User: The target is a helix-turn-helix domain-containing protein from Corynebacterium.

Target sequence: MKGVSNLKLVDHAEPIAVKSSVAASLIGIAPQTLNNWRVQGKGPKYASVGANLVVYRIADIEAWLDEHVVGGEKP

Starting nanobody: QVQLQESGGGLVQAGGSLRLSCAASGSISSILFMGWYRQAPGKEREQVAGIFSSGGTIYADSVKGRFTISRDNDTVYLQMNSLKPEDTAVYYCAAKAYNPDDPYDLKSYWGQGTQVTVSS

Co-folded model of the target and the binder:
């Protein structure tokens, strides 16, 4: 195991997406904060699935984090 | 099913350094994110740092520039430099993995925690 790739390939045809509460947990903020960010037009890209489900693709969470590399504050 | 084994906690004087380790085993190919969290007495558990399987990292503002998360295969490290008394807490390693039963959720696995005490 050591010395082998330290990346896990997603072995799937589609990117992994997570519900808003999980996305908030990955970012390290309260779920309400992430909800507020959507209303404010801030935070990672997201998608609505049907009427009541908001999901975030892992890749979009990571892209957003890269833009805010200095610890989550915007420039 | 993921098992996490933490090590490296202890007592250190302010300004000192510690390195925490967390070795993952079991169904580790499904892990998408590993992180370090801490809980001081009377406070809520907070995220300290995390690393995605892609290599992307995140840090709490309170540790930025002092702590570095890194990964070597299935072991995640937290290098803690310039430690302060307010860093005193139990530090937990966590892994978030695929949940095949709910495609929009991740399963969370937690270590038992390791005490870090920073004396002034």
């Amino acid at each position: 195991m050591k010395g082998v790739s330290n990346l896990k390939l997603v072995d799937h045809a589609e990117p992994i997406a997570v519900k808003s509460s999980v996305a908030a947990s990955l970012i390290g903020i309260a779920p309400q904060t992430l909800n507020n960010w959507r209303v404010q037009g801030k935070g990672p890209k997201y998608a609505s699935v049907g009427a009541n489900l908001v999901v975030y693709r892992i890749a979009d969470i990571e892209a957003w984090l890269d833009e805010h590399v200095v610890g989550g504050e915007k420039p | 099913q993921v098992q996490l084994q933490e090590s490296g906690g202890g007592l250190v004087q302010a300004g000192g350094s510690l390195r925490l380790s967390c070795a993952a085993s079991g169904s580790i190919s499904s892990i998408l994110f590993m992180g370090w969290y801490r809980q001081a007495p009377g406070k809520e558990r907070e995220q300290v740092a995390g690393i995605f399987s892609s290599g992307g990292t995140i840090y709490a503002d309170s540790v930025k520039g002092r702590f570095t998360i890194s990964r070597d295969n299935d072991t995640v490290y937290l290098q803690m430099n310039s430690l302060k008394p307010e860093d005193t807490a139990v530090y937990y390693c966590a892994a978030k993995a695929y949940n095949p039963d709910d495609p929009y959720d991740l399963k969370s696995y937690w270590g038992q925690g390791t005490q870090v005490t920073v004396s002034s």

Model: All structures and binding effects here are model predictions, so experiments might show something different.

User: Numbering each chain sequentially, the binder's CDR3 Tyr104 lies against target Ala17, Val18, Leu53 and Val55, with a backbone-to-backbone hydrogen bond to Lys19. Does asparagine in place of Tyr104 hurt binding?

Model: Yes, it hurts predicted binding, so the starting design remains the reference, the best so far. The mutant has no reliable pose. A small polar side chain probably cannot cover these hydrophobic strand residues.

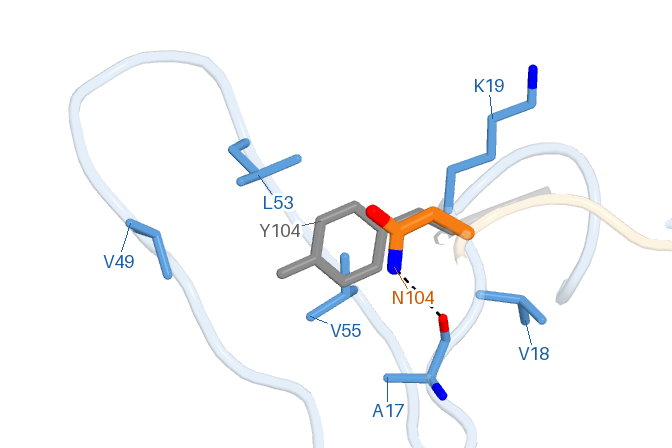
Asparagine (orange) in place of Tyr104 (gray), with target residues including Val18, Lys19 and Leu53 (blue). These views use one predicted model apiece and draw its polar contacts as dashes; the text follows the consensus of the predictions, so the two can differ.

User: The binder's CDR2 Phe52 rests on target helix residues Leu26, Ile58, Glu62 and Leu65. Does leucine in place of Phe52 improve binding?

Model: No, it makes predicted binding worse. Its placement is uncertain, but leucine may fill this site less completely than the flat ring.

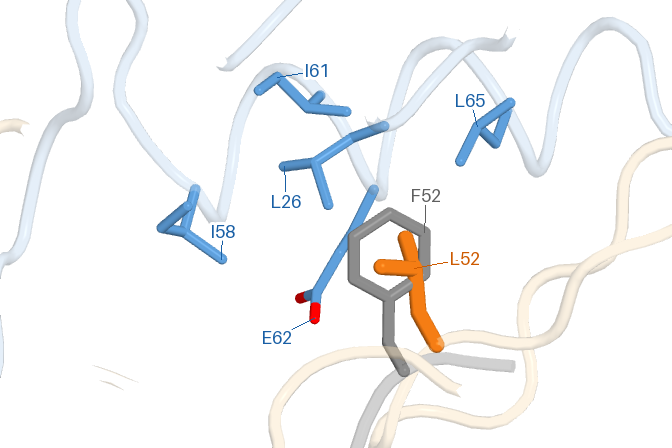
Leucine in place of Phe52, near target Leu26, Glu62 and Leu65.

User: With asparagine in place of Phe52 at that helical patch, is the binder worse than the reference?

Model: Yes, it is predicted to bind far worse. No dependable pose emerges; losing both bulk and hydrophobicity is the likely cost.

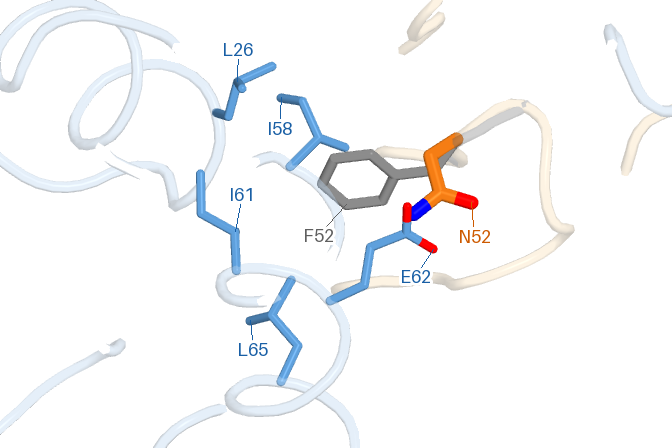
Asparagine in place of Phe52, overlaid on the reference pose near target Leu26 and Leu65.

User: The binder's CDR2 Gly56 only grazes target Glu62. Does alanine in place of Gly56 make a better binder?

Model: Yes, in the predictions it does, and this mutant becomes the reference. Alanine settles against Glu62 and the pose shifts, bringing binder Phe52 onto target Ile61. Binder Gln47 and Ile58 lose contact with target Gly28 and Leu65 respectively, and binder Lys96 loses its hydrogen bond to target Ser25. The methyl group may add packing or steady the loop.

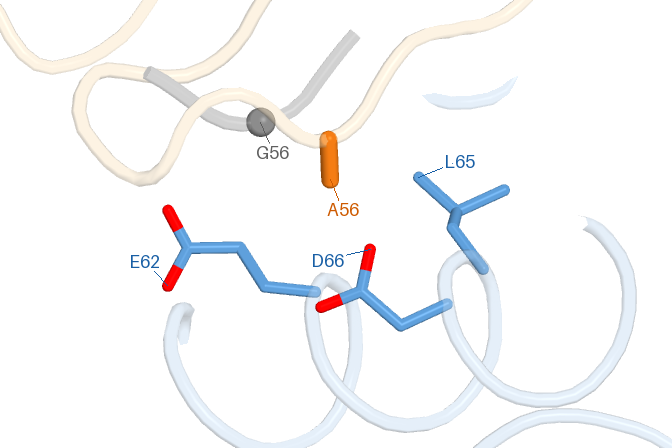
Alanine in place of Gly56, near target Glu62, Leu65 and Asp66.

User: The binder's own Ile58, in CDR2, touches target Ile27. Does valine in place of Ile58 undermine what the reference does well?

Model: No, it is predicted to build on it, and valine joins Ala56 in the reference. It still touches Ile27, while binder Ser54 gains a backbone hydrogen bond to target Glu62. The smaller side chain may let CDR2 seat more closely.

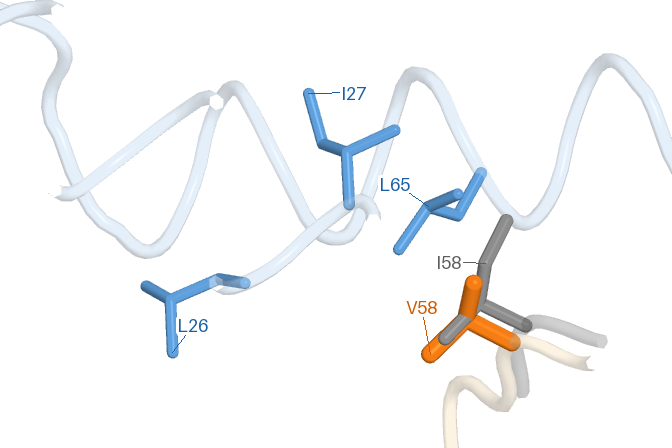
Valine in place of binder Ile58, near target Leu26, Ile27 and Leu65.

User: The binder's CDR1 Ser30 has no lasting target contact. Might leucine in place of Ser30 be expected to weaken binding?

Model: No; predicted binding is similar, and the reference stays. Leucine also finds no steady partner, which may explain the tolerance, although the pose shifts and trades contacts elsewhere.

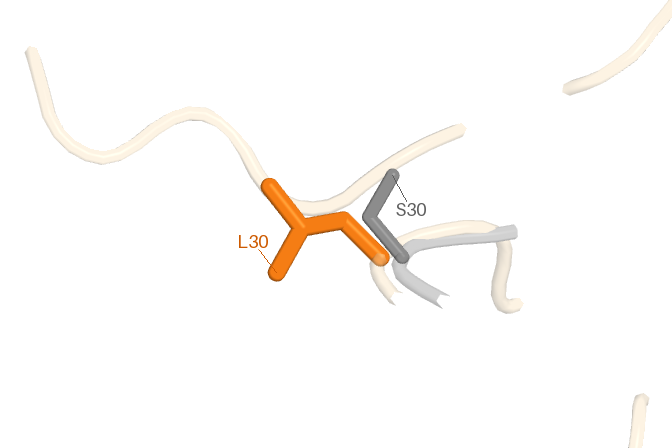
Leucine in place of Ser30, with no target residue close enough to draw.

User: The binder's CDR1 Phe33 leans on target Leu26. Does methionine in place of Phe33 hurt binding?

Model: Yes, it greatly hurts predicted binding. Methionine still reaches Leu26, but the binder moves toward target Asn6, Leu7 and Lys8, and its Leu32 and Phe52 leave target Ile16 and Ile58 respectively. The rigid ring may help hold the binder's orientation.

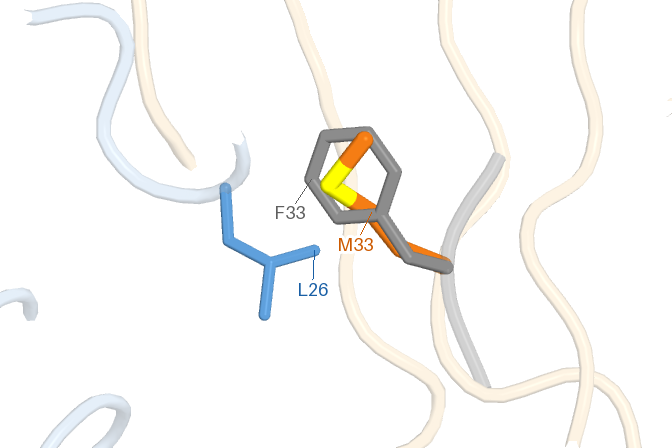
Methionine in place of Phe33 near target Leu26, with the old binder overlaid on the new pose.

User: The binder's Tyr104 covers the target's hydrophobic strands. Does methionine in place of Tyr104 improve binding?

Model: No, it is predicted to be roughly neutral, and tyrosine stays. Methionine keeps target Val18, Leu53 and the Lys19 backbone bond, though not Ala17 or Val55. Given the asparagine result, a sizeable hydrophobic side chain seems to matter more than a ring.

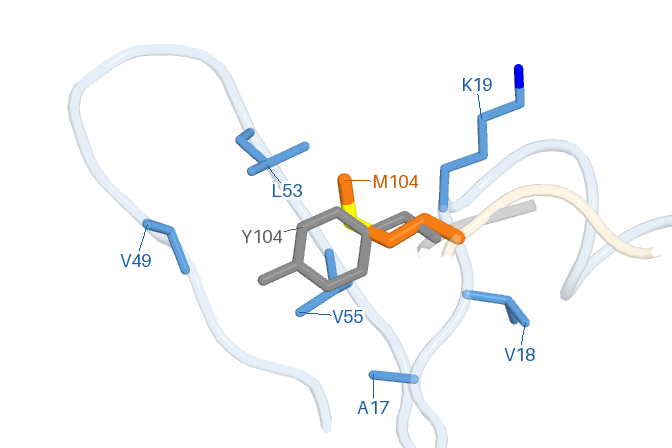
Methionine in place of Tyr104, near target Val18, Lys19 and Leu53.

User: The binder's CDR3 Asp105 forms a salt bridge with target Lys19. With glutamate in place of Asp105, is the binder worse than the reference?

Model: No, it is predicted to bind about the same, and aspartate stays. Glutamate keeps the bridge and lies along Lys19, suggesting that either acid can reach this flexible lysine.

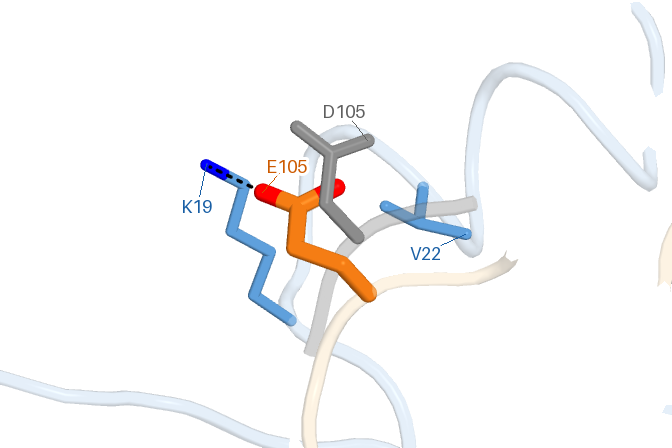
Glutamate in place of Asp105, near target Lys19 and Val22.

User: The binder's Phe52 now contacts target Leu26, Ile58, Ile61, Glu62 and Leu65. Does proline in place of Phe52 make a better binder?

Model: No, a far worse one by prediction, with no trustworthy pose. Proline removes the aromatic surface and may also distort the CDR2 backbone.

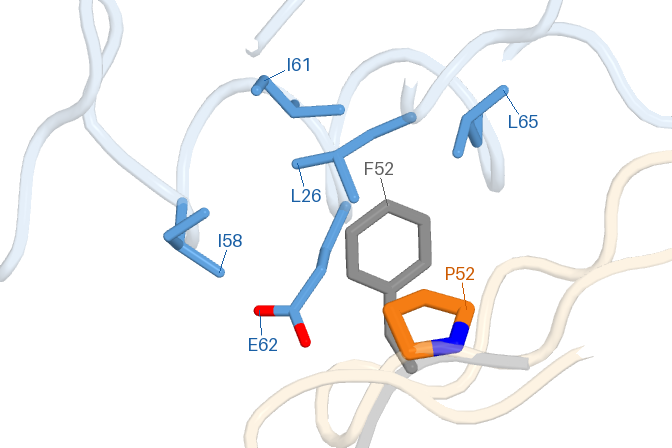
Proline in place of Phe52, overlaid on the reference pose near target Leu26, Ile61 and Leu65.

User: The binder's CDR3 Lys96 just brushes target Leu26. Does tyrosine in place of Lys96 undermine what the reference does well?

Model: Yes, it undermines predicted binding. Tyrosine presses against target Ser25 and Leu26, but the pose shifts and binder Ser54 loses its packing and backbone bond with target Glu62. The bulky ring may push CDR2 out of position.

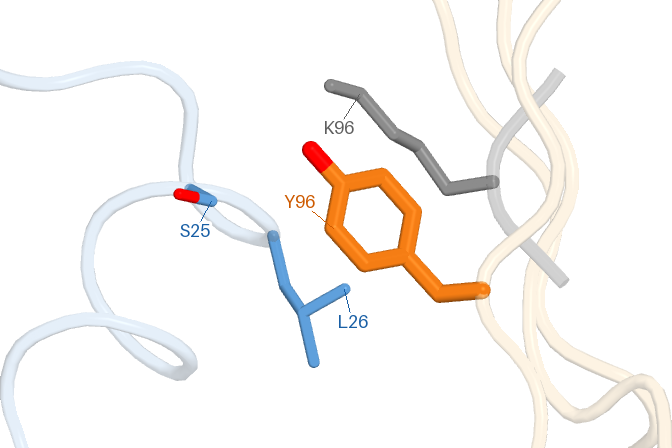
Tyrosine in place of Lys96, near target Ser25 and Leu26.

User: The binder's CDR1 Leu32 touches Ile16 in a target loop. Might tryptophan in place of Leu32 be expected to weaken binding?

Model: Yes, much poorer binding is expected. Tryptophan reaches target Ile58 as well as Ile16, but the binder shifts and its Ser54 loosens from target Glu62. Neutral mutants lose those contacts too, so they don't explain the large drop; crowding is a possibility.

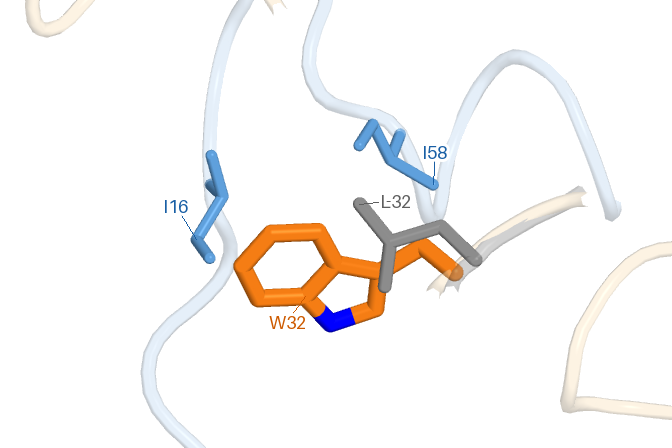
Tryptophan in place of Leu32, near target Ile16 and Ile58.

User: The binder's Phe52 ring sits among the target's helices. Does tyrosine in place of Phe52 hurt binding?

Model: Yes, predicted binding suffers badly, and the mutant cannot be placed reliably. The largely nonpolar site may offer the added hydroxyl neither room nor a suitable partner.

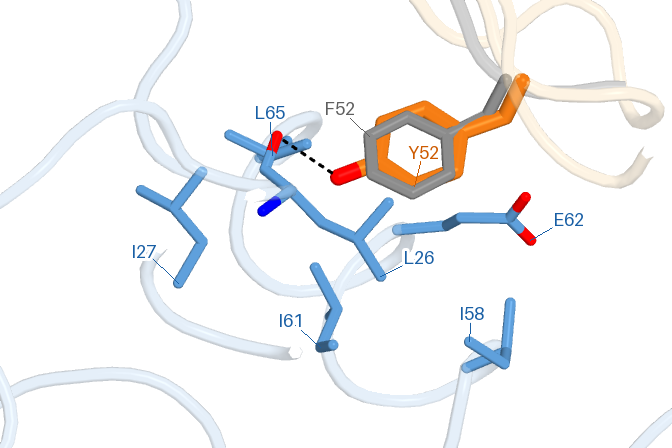
Tyrosine in place of Phe52, near target Leu26, Ile27, Ile61 and Leu65.

User: The binder's Lys96 skims target Leu26. Does asparagine in place of Lys96 improve binding?

Model: No, the prediction is roughly neutral, so lysine stays. Asparagine rests against Leu26 in a shifted pose. The positive charge appears dispensable, which points to bulk as tyrosine's problem here.

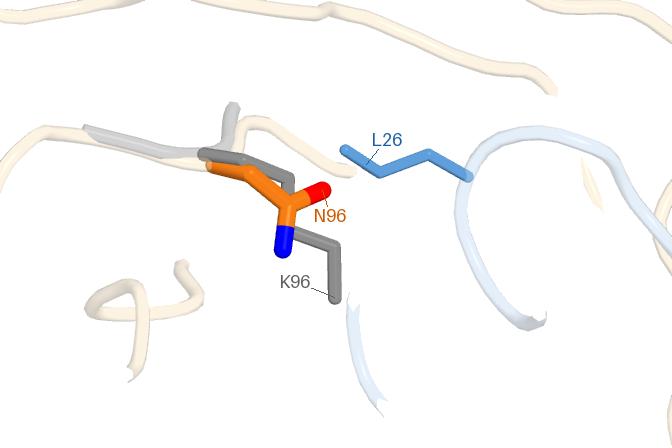
Asparagine in place of Lys96, near target Leu26.

User: The binder's Phe52 bridges target Leu26 and the helix bearing Glu62. With isoleucine in place of Phe52, is the binder worse than the reference?

Model: Yes, it is predicted to bind far worse. Of the ring's partners, isoleucine keeps only Glu62. Hydrophobicity alone seems insufficient without the ring's shape and reach.

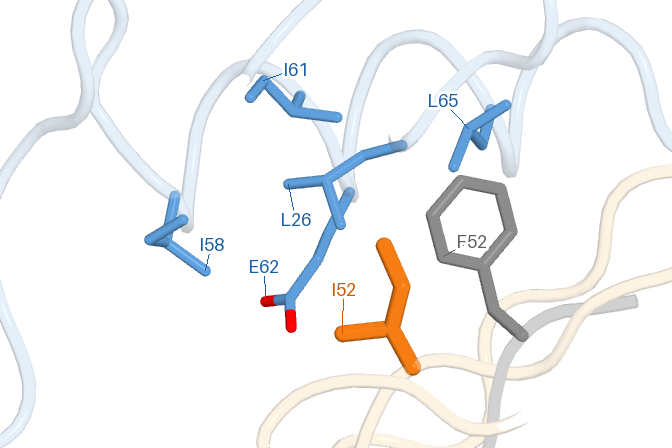
Isoleucine in place of Phe52, near target Leu26, Glu62 and Leu65.

User: The binder's Tyr104 spans target Ala17, Val18, Leu53 and Val55. Does tryptophan in place of Tyr104 make a better binder?

Model: No, predicted binding is about the same, and tyrosine stays. The pose shifts, and tryptophan loses Val18 but keeps the others and the backbone bond to target Lys19. This patch apparently accepts varied large hydrophobic groups.

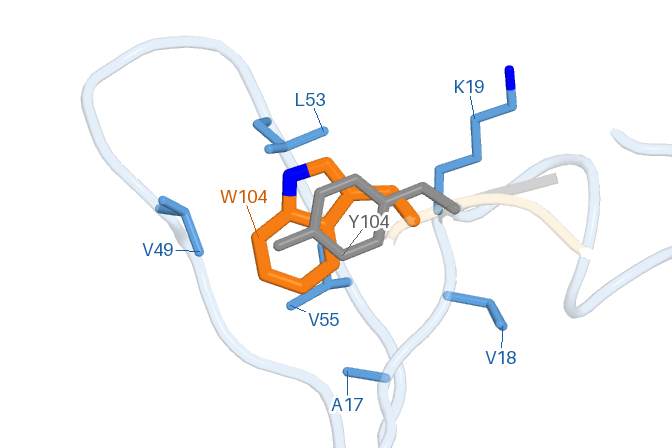
Tryptophan in place of Tyr104, near target Ala17, Leu53 and Val55.

User: The binder's CDR2 Ser54 touches target Glu62, hydrogen bonding through both side chain and backbone. Does glycine in place of Ser54 undermine what the reference does well?

Model: No, it is predicted to build on it, and glycine enters the reference. The hydroxyl's bond is gone, but the backbones of binder Gly54, Gly55 and Ala56 all bond to Glu62, and Ala56 also meets target Leu65. Glycine's flexibility probably lets the loop curl around the carboxylate.

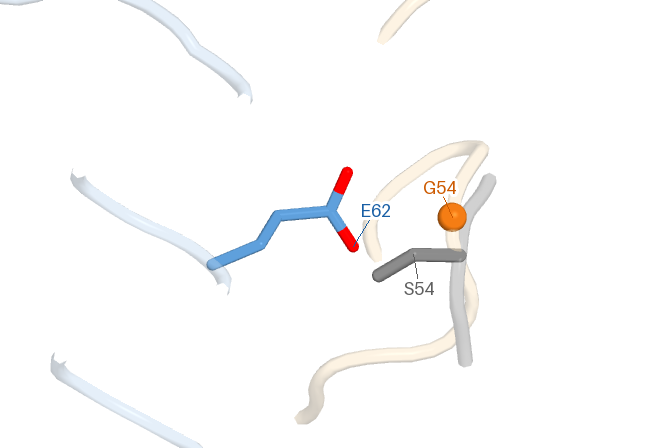
Glycine in place of Ser54, near target Glu62.

User: The binder's CDR3 Tyr98 lies on target Ile16. Might histidine in place of Tyr98 be expected to weaken binding?

Model: No; similar binding is expected, and tyrosine stays. Histidine keeps the Ile16 contact, though binder Lys96 leaves target Leu26. A smaller ring seems sufficient here.

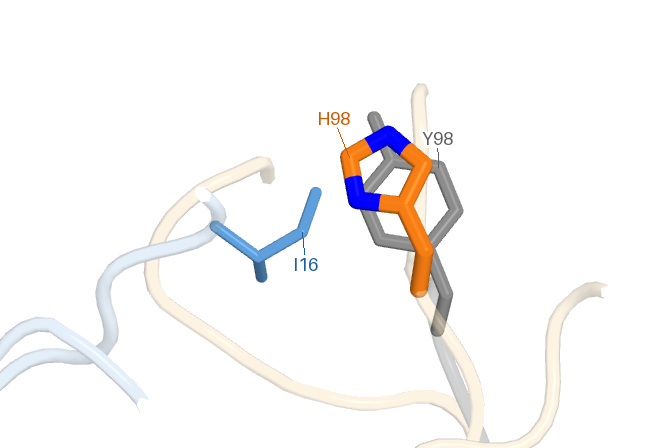
Histidine in place of Tyr98, near target Ile16.

User: In this reference, binder Phe52 touches target Leu26, Ile61, Glu62 and Leu65. Does histidine in place of Phe52 hurt binding?

Model: Yes, it severely hurts predicted binding. Histidine hydrogen bonds to the Leu26 backbone and keeps the packing except at Ile61, while binder Gln47 loses its own bond to that backbone. A smaller, polar ring probably suits this hydrophobic site poorly.

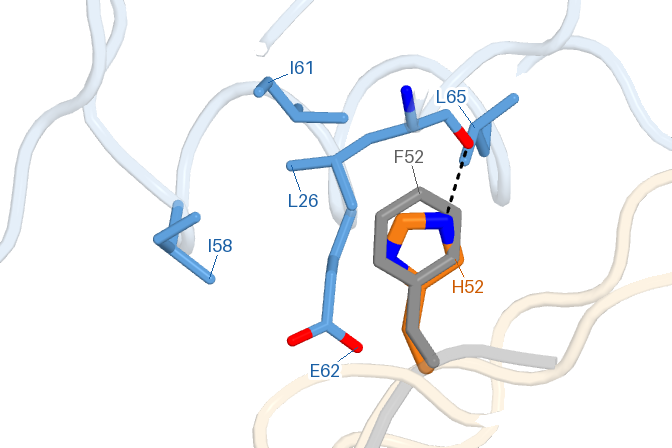
Histidine in place of Phe52, near target Leu26, Ile61 and Leu65.

User: Which design is best overall?

Model: The one with glycine in place of Ser54, alanine in place of Gly56 and valine in place of Ile58, all in the binder's CDR2. It is predicted to bind far better than the start, with a confidently modelled interface.

Final sequence: QVQLQESGGGLVQAGGSLRLSCAASGSISSILFMGWYRQAPGKEREQVAGIFSGGATVYADSVKGRFTISRDNDTVYLQMNSLKPEDTAVYYCAAKAYNPDDPYDLKSYWGQGTQVTVSS

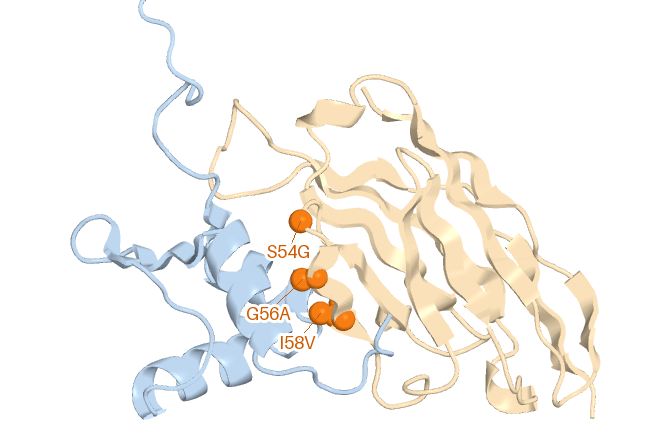
The final complex, with the target pale blue, the binder pale orange and side chains that differ from the start as orange spheres.

User: What does this target want from a binder?

Model: The predictions favor phenylalanine at binder position 52, against target Leu26, Ile61, Glu62 and Leu65; every alternative tried fares worse. They also favor binder Phe33 on target Leu26, and a compact CDR2, with Gly54 and Ala56 presenting backbone to target Glu62 and Val58 covering target Ile27 and Leu65.

In CDR3, they favor a large hydrophobic side chain at 104 over the target's strands, whether tyrosine, methionine or tryptophan. Either acid serves at 105 opposite target Lys19, as do tyrosine or histidine at 98 and lysine or asparagine at 96. Binder Leu106 contacts target Val18, Val22 and Leu26, though no mutant tests its importance.

They argue against asparagine at binder position 104, methionine at 33, and bulky rings at 32 or 96, where extra contacts come with poorer predicted binding.